# Design review: a helical minibinder against a bacterial DJ-1/PfpI protein

The binder covers a patch of helices and loops on a bacterial DJ-1/PfpI domain-containing protein. On this surface, leucine, valine and phenylalanine offer nonpolar packing, while arginine and glutamate side chains offer charged partners.

Target sequence: MSVLVLVAPGSEEIETVAIVDTLVRASIEVVLASCCPAGSRQVKASRGVQLVADCHIDELTRRDFEAIVVPGGLPGSEVIRDTQLAIDLLKEQAALGRWRAAICAAPVVVLQHHALLGGAIVTCHPGFQSRLPTSQLSRERVVRDDAHRLITSQGPGSVIEFALELVRVLRGDDVATAVAGPMVLP

Starting binder, 90 residues: SDEEDRRNQAALARIAAADPVQRQRDLEEFIGKHGRRLERLKEEQARAGFRASPALIAAIDRTQMFIMLAKYDHDITTQELQRMAREGRQ

In silico complex, binder last:
Amino acid sequence: MSVLVLVAPGSEEIETVAIVDTLVRASIEVVLASCCPAGSRQVKASRGVQLVADCHIDELTRRDFEAIVVPGGLPGSEVIRDTQLAIDLLKEQAALGRWRAAICAAPVVVLQHHALLGGAIVTCHPGFQSRLPTSQLSRERVVRDDAHRLITSQGPGSVIEFALELVRVLRGDDVATAVAGPMVLP
Amino acid sequence: SDEEDRRNQAALARIAAADPVQRQRDLEEFIGKHGRRLERLKEEQARAGFRASPALIAAIDRTQMFIMLAKYDHDITTQELQRMAREGRQ
């Protein structure tokens, strides 16, 4: 069963690439899907890196994923927020009690916007933390809410930690540790 | 700059304290003002090319972030006003 990673014009390229790279190191099958409104698999990320997704989101032949991951970025988060099929998949993921993960602006701009946080304890980019209810905000770099099957994190500086936490919930601590070592973390 | 960030945060906090009608108007003004600033900064970046200073790069990122925050607050405020209009503002 695959992990779906979303990407859009203006997505954060560090976050997008590090998420995919870390998951693939764990032997997790990843589908990188473009949310480009024009239907292209090619997107220009927030700082100009050209990325080519595995498919456009409209080309997906499956709707079941063991996790769906939403990178941040401006305006990438807005584009994903406004992509109805992406939102439908996230709603289905939540209804099935399967993992979702979001980083940087995405927990607020995508998930909270569509009432997809529920009562989960979350974090996001520090610039957006004031938009989360104080009762739901954690200041940790990576926040895992097992009851809601939701992992959130703050930004490009925390993305490898975020992706490793996703590896941990999907493949266990031993796999996450084995992936982390060669990545030479601080 | 940190001072600019504090100024923008304070402005959004003052706006948030207003009633929803005034809040929506003030958010629209904030978005417009900072949108024009973002356009000017991006024109400067295009002219500078690879010589764009760290300060210019940071100003663009910060301006984009504050526009997004204001748009998020505007969406929430608009939903509140729509709900109030349906309920007769009980």
């Amino acid at each position: 069963m695959s992990v779906l990673v979303l990407v859009a014009p203006g997505s954060e390229e560090i976050e997008t690439v590090a998420i995919v790279d870390t998951l693939v190191r764990a032997s997790i099958e990843v589908v990188l899907a473009s949310c480009c409104p024009a239907g292209s698999r090619q997107v220009k990320a927030s700082r100009g890196v050209q990325l080519v997704a595995d498919c456009h989101i409209d080309e997906l032949t499956r709707r079941d994923f063991e996790a769906i991951v939403v990178p941040g970025g401006l305006p990438g988060s807005e584009v994903i927020r406004d992509t109805q099929l992406a939102i439908d998949l996230l709603k289905e993921q939540a209804a099935l009690g399967r993992w979702r993960a979001a980083i940087c602006a995405a927990p607020v701009v995508v998930l909270q916007h569509h009432a997809l946080l529920g009562g989960a304890i979350v974090t996001c980019h520090p610039g957006f933390q004031s938009r989360l209810p104080t009762s739901q905000l954690s200041r940790e770099r990576v926040v895992r809410d097992d009851a809601h099957r939701l992992i959130t994190s703050q930004g490009p500086g925390s993305v490898i930690e975020f992706a490793l936490e996703l590896v941990r919930v999907l493949r266990g601590d031993d796999v996450a540790t084995a992936v982390a070592g060669p990545m030479v973390l601080p | 700059s940190d001072e600019e960030d504090r100024r923008n945060q304070a402005a959004l906090a003052r706006i948030a304290a207003a009633d929803p009608v005034q809040r929506q108007r003030d958010l629209e003004e904030f978005i417009g003002k900072h949108g024009r600033r973002l356009e000017r900064l991006k024109e400067e970046q295009a002219r500078a090319g690879f010589r764009a200073s760290p300060a210019l790069i940071a100003a663009i990122d910060r301006t984009q972030m504050f526009i997004m925050l204001a748009k998020y607050d505007h969406d929430i405020t608009t939903q509140e006003l729509q709900r109030m209009a349906r309920e007769g503002r009980q």

All structures and binding outcomes described here are computed predictions, with no measurement behind them.

The starting binder engages mainly through helix 3. Its M65 lies against target G127, M68 against target L74, E78 and F128, and L69 against target F128 and R131. Binder Y72 rests on target V108 and R131 and hydrogen-bonds to Q112. At either end of this stretch, binder D61 and D73 form salt bridges with target R47 and R131, respectively.

Each design is made from, and compared with, the best one so far, called the template. Substitutions are always in the binder.

## The middle of helix 3

The first design combines L12N, M65F, K71F and Y72K. In the template, L12 and K71 only graze target R131 and E78, respectively, while M65 meets target G127 and Y72 meets V108, Q112 and R131. The design comes out behind in the prediction, with no reliable placement on the target. Putting lysine beside the positive R131 is a plausible cause, though the other substitutions may contribute.

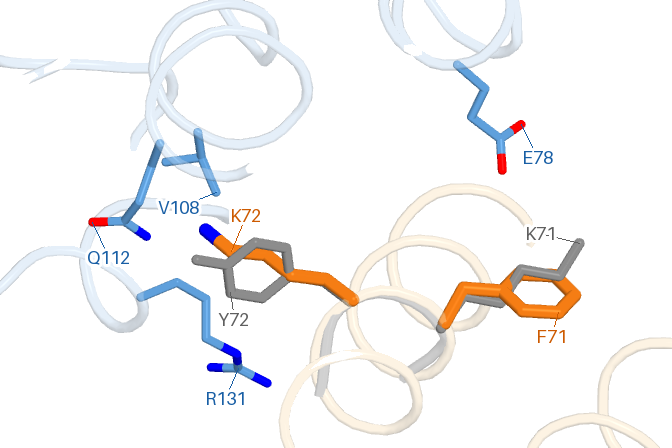
Y72K and K71F overlaid on the template's pose near target E78, V108, Q112 and R131, with old side chains gray, new ones orange and target residues blue. These views use one predicted model apiece and draw its polar contacts as dashes; the text goes by what most predictions agree on, which may be fewer bonds.

M65S, K71S, Y72G and D73P alter three of the same positions, plus the aspartate paired with target R131. Together they are expected to hurt, and the binding arrangement becomes uncertain. Glycine leaves no side chain for packing, and adjacent glycine and proline may unsettle the end of the binding stretch.

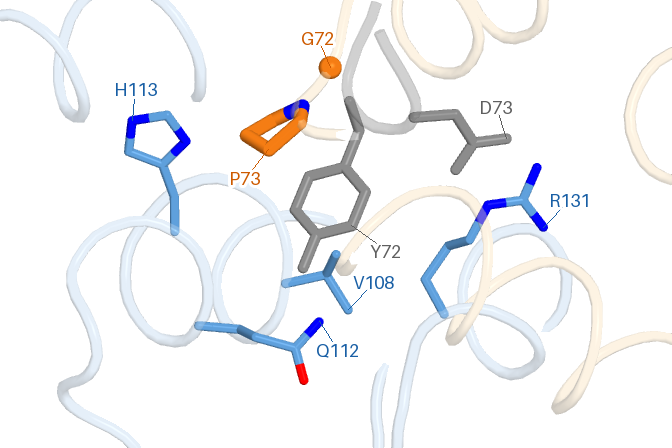
Y72G and D73P on the template's pose, beside target V108, Q112, H113 and R131.

Next come D61E, L69Y, K71E and Y72K. The original D61 pairs with target R47, L69 lies on F128 and R131, K71 brushes target E78, and Y72 bonds to Q112. This combination also falls behind in the prediction and has no dependable pose. It shares Y72K with the first design, which casts suspicion on the lysine without isolating it.

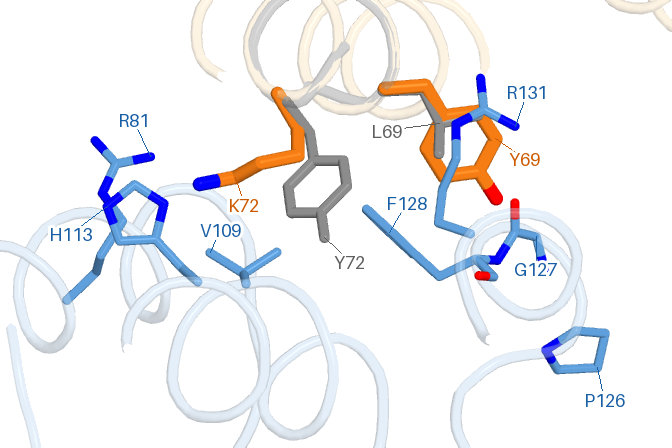
L69Y and Y72K superimposed on the template, with target V109, H113, F128 and R131.

M68A and L69Y change both residues that sit against target F128, with M68 also reaching target L74 and E78. The prediction puts this design about level with the template, which is retained. A68 touches only target L74, whereas Y69 keeps F128 and R131 and adds G127. The larger ring may make up for the packing that alanine gives up, or both substitutions may matter little.

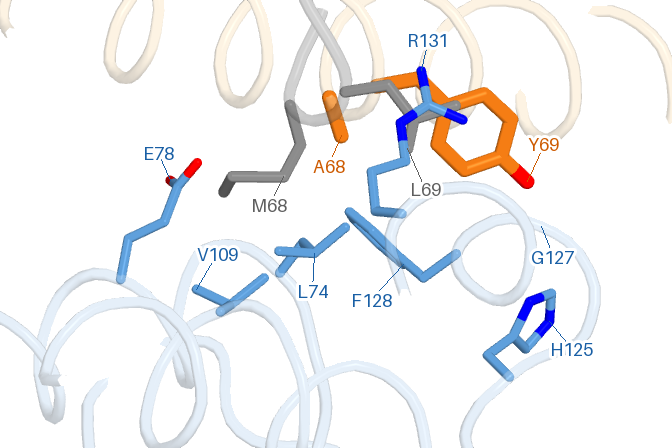
L69Y and M68A among target L74, E78, G127, F128 and R131.

## Helix 3 near target H113 and V108

D75A and Q79R lie farther along the helix. D75 has only glancing contact with target R81 and H113, and Q79 has no consistent partner. The pair comes out ahead in the prediction, and both substitutions enter the template. A75 still skims H113, while R79 lies against that histidine and hydrogen-bonds to it, including to its backbone. The long arginine may supply an extra anchor, though alanine's preference for helices could also help. In this template, binder Y72 also touches target V109 and H113, and binder D61 has no steady contact.

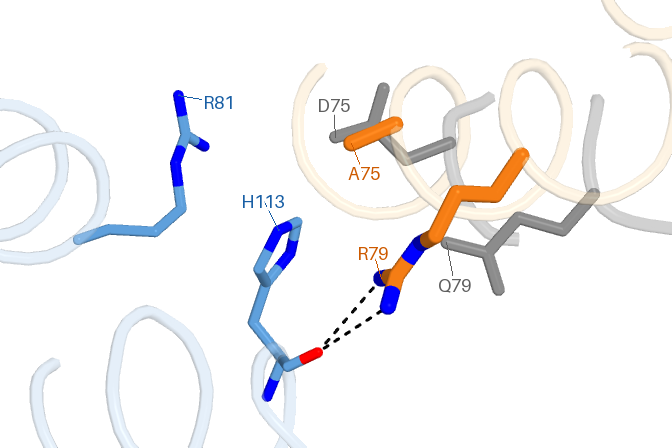
Q79R and D75A next to target R81 and H113.

The following design carries A48S, F50G, M65R and Y72R. A48 in helix 2 and F50 in a loop make no lasting contact, while M65 covers target G127 and Y72 sits among V108, V109, H113 and R131. It lands far behind in the prediction, without a trustworthy pose. Arginines probably suit these packing sites poorly so close to R131, and losing F50 could also weaken the binder's fold.

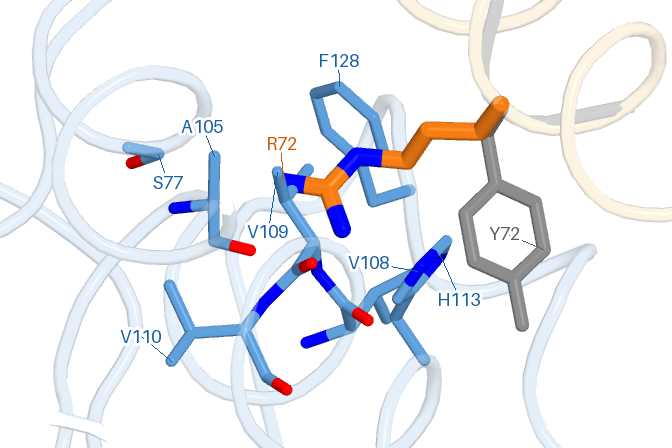
Y72R placed on the template's pose, near target V108, V109, H113 and F128.

M68F, L69P, Y72L and A75R replace the two residues on target F128, the tyrosine bonded to target Q112 and the alanine beside H113. The set is expected to hurt greatly, and no clear binding mode emerges. Proline is a natural suspect, because it lacks the backbone hydrogen needed to continue a helix and here falls in the center of the interface.

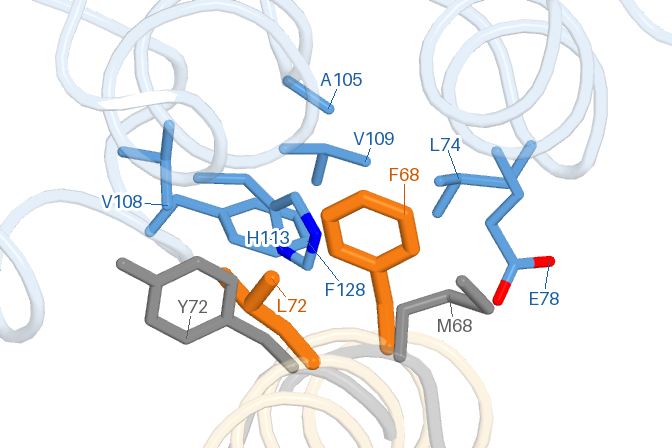
Y72L and M68F overlaid on the template, with target L74, E78, V108 and F128.

M68H, L69F, Y72L and D73F again change the residues facing target F128 and V108, this time along with the salt bridge to R131. The design trails the template by a wide margin in the prediction and cannot be placed reliably. Several new rings may crowd the surface, and phenylalanine cannot replace the charge of D73.

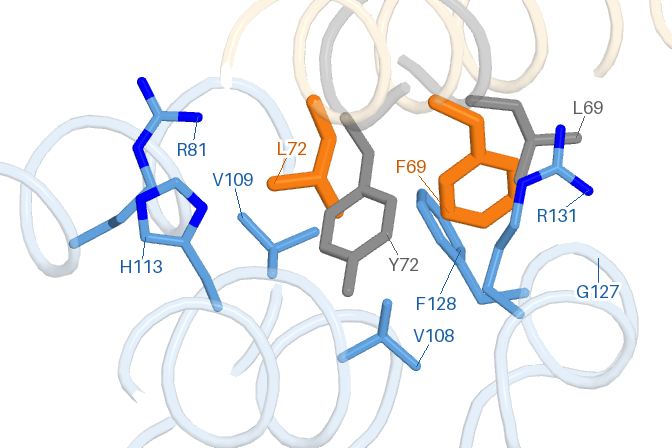
Y72L and L69F in the template's pose, facing target V108, V109, F128 and R131.

Another design brings together D61Y, Y72V, A75V and R79T. Beforehand, D61 has no regular partner, Y72 bonds to target Q112, A75 grazes H113 and R79 bonds to H113. The result is behind the template in the prediction. Y61 gains packing and a hydrogen bond with target H125, V75 rests on H113, and binder M65 reaches F128. However, V72 keeps only target V108 and R131, and T79 disengages. The losses around Q112 and H113 seem to outweigh the gains in this combination.

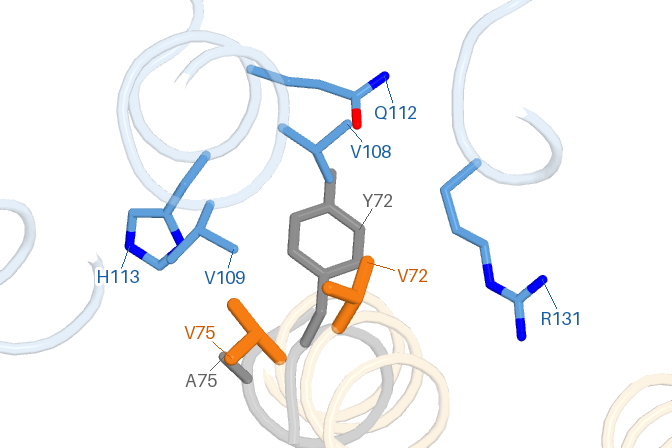
Y72V and A75V beside target V108, V109, Q112, H113 and R131.

## Contacts around target R131, Q112 and H113

L12E, D73R, A75G and R79Q affect two sites: L12 and D73 face target R131, while A75 and R79 face H113. These substitutions are expected to hurt badly, and the pose is unresolved. D73R turns a salt bridge into a meeting of like charges, a likely penalty that removing R79 may compound.

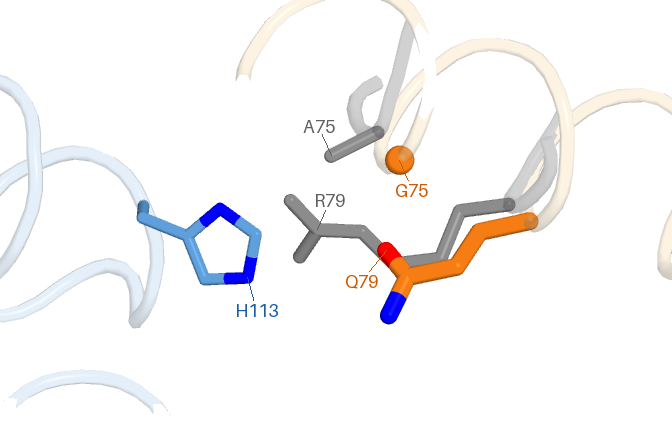
R79Q and A75G laid over the template's pose at target H113.

R25E and K33R, at helix 2 positions with no stable target contact, accompany M65R and Y72R, which replace the side chains over target G127 and V108. The prediction leaves this design far behind, with no credible docking. The same arginine pair has now fared poorly with different companions, strengthening the inference that at least one of the two is unwelcome.

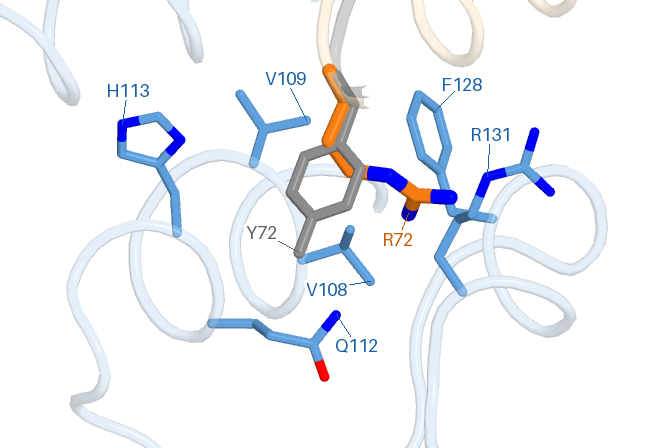
Y72R superimposed on the template, amid target V108, Q112, H113, F128 and R131.

In the design with D61S, L69S, Y72F and R79K, the old D61 is unengaged, but L69 covers target F128 and R131, Y72 bonds to Q112, and R79 bonds to H113. It comes out far behind in the prediction, and its contacts are too uncertain to read. Serine offers little of leucine's nonpolar surface, and even the conservative changes at 72 and 79 reduce hydrogen-bonding capacity, so several losses may add up.

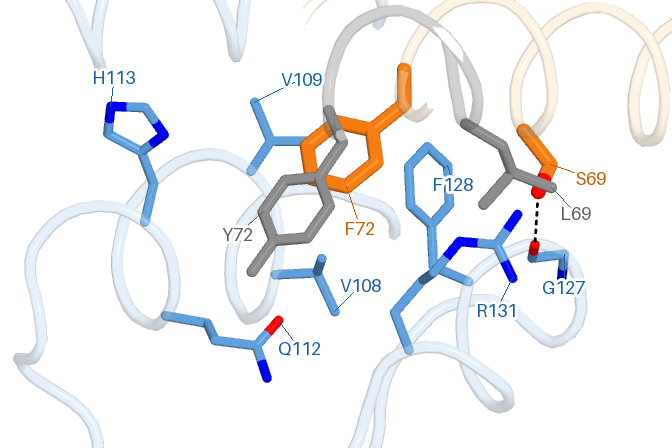
Y72F and L69S with target V108, Q112, F128 and R131.

L12I and Y72F make a smaller change. L12 only brushes target R131, while Y72 touches V108, V109, H113 and R131 and bonds to Q112. The pair is expected to hurt. I12 keeps the same faint contact, but F72 retains only V108 and R131. In this template, the tyrosine hydroxyl may help seat the bulky ring, although an effect of L12I cannot be excluded.

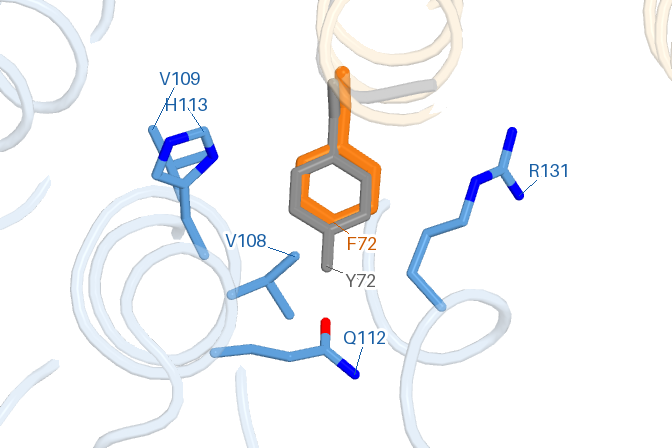
Y72F against target V108, V109, Q112, H113 and R131.

D2E, I31L, Q64E and R79E span all three helices, yet of the old residues only R79 holds the target, at H113. This design finishes behind in the prediction, lacking a well-defined pose. Glutamate cannot donate hydrogen bonds as arginine does, which may explain part of the decline.

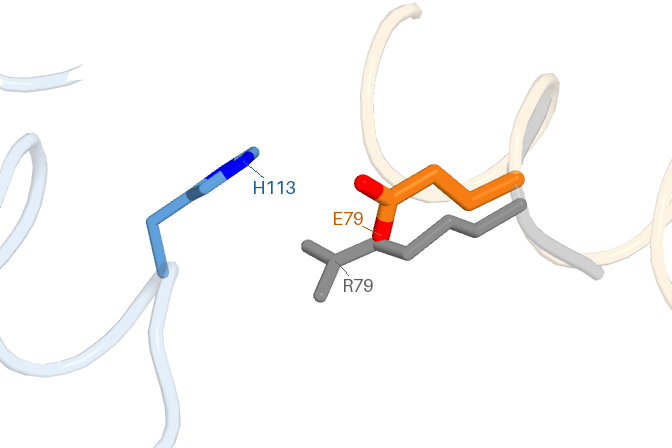
R79E alongside target H113.

## The face over target V108 and F128

Q9S, A18L, A70G and Y72V change three residues without persistent target contacts, plus the tyrosine that spans target V108, V109, Q112, H113 and R131. The design comes out far ahead in the prediction, and all four substitutions pass into the template. V72 touches just V108 and R131, but other binder residues gain: M65 reaches target F128, M68 reaches V109, and K71 forms a salt bridge with target E78. Binder D61 again pairs with target R47, while R79 now only skims H113.

A smaller residue at 72, perhaps aided by glycine at 70, may let the helix settle differently. Y72V also appears in an earlier design that falls behind, so its value seems to depend on its companions, and no single substitution can take the credit.

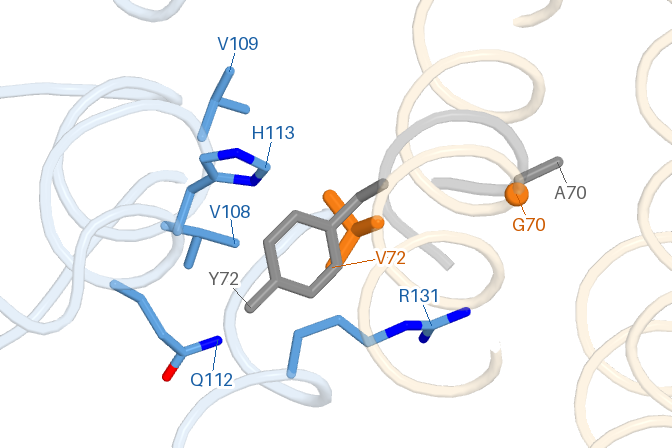
Y72V and A70G near target V108, V109, Q112, H113 and R131.

L12M, V72F, D73E and R79N follow. In the template, V72 lies on target V108 and R131 and D73 pairs with R131, while L12 and R79 make only marginal contact. The combination is expected to hurt considerably, and it yields no convincing pose. A ring at 72 may obstruct the new fit, and the longer glutamate may misalign the salt bridge despite keeping its charge.

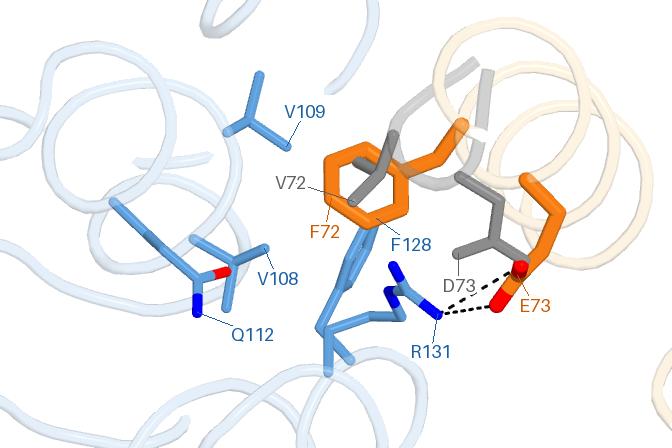
V72F and D73E beside target V108, V109, Q112, F128 and R131.

L69Q and D73N put amides in place of the leucine on target F128 and R131 and the aspartate paired with R131. This design drops far behind in the prediction, with its position on the target unsettled. Side-chain sizes change little, so the likely cause is the loss of nonpolar character at 69, of negative charge at 73, or of both.

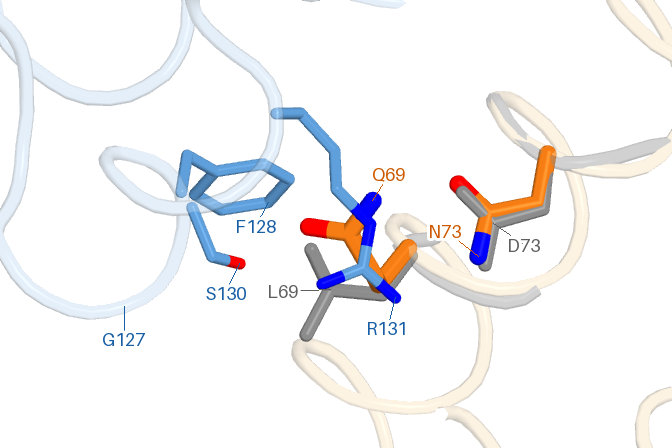
L69Q and D73N overlaid on the template's pose, with target G127, F128, S130 and R131.

## The interface as a whole

The best design carries Q9S, A18L, A70G, Y72V, D75A and Q79R. It comes out far ahead of the starting binder in the prediction, and its interface is modelled with confidence.

Final sequence: SDEEDRRNSAALARIAALDPVQRQRDLEEFIGKHGRRLERLKEEQARAGFRASPALIAAIDRTQMFIMLGKVDHAITTRELQRMAREGRQ

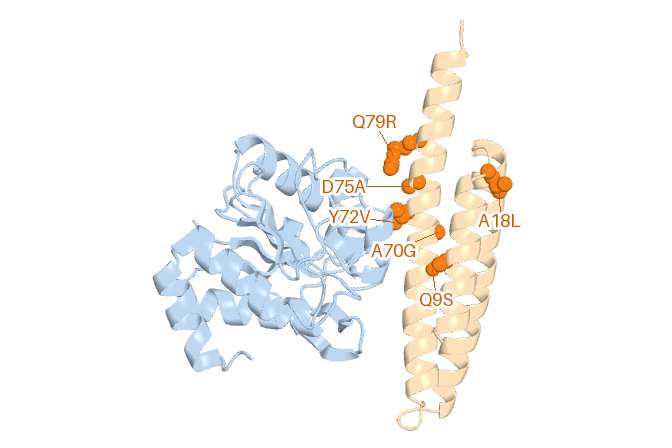
The whole final complex, with the target pale blue, the binder pale orange and side chains that differ from the start as orange spheres.

The predictions favor a helix with a nonpolar face bordered by complementary charges. Binder M65, M68, L69 and V72 cover the target patch around L74, V108, V109, G127 and F128. Aspartates at binder positions 61 and 73 meet target R47 and R131, and lysine at 71 meets target E78.

Position 72 depends on its setting: valine is favored together with S9, L18 and G70, while designs with phenylalanine there all fall behind. Alanine at 75 and arginine at 79 are favored as a pair, although the arginine's hold on target H113 is faint in the final model. Tyrosine at 69 is tolerated alongside alanine at 68.

The predictions disfavor designs with positive charge at 65 or 72, polar replacements such as serine or glutamine at 69, proline within the binding stretch, or replacement of D73. These substitutions all come in groups, so the evidence is firmer for the overall pattern than for any one residue.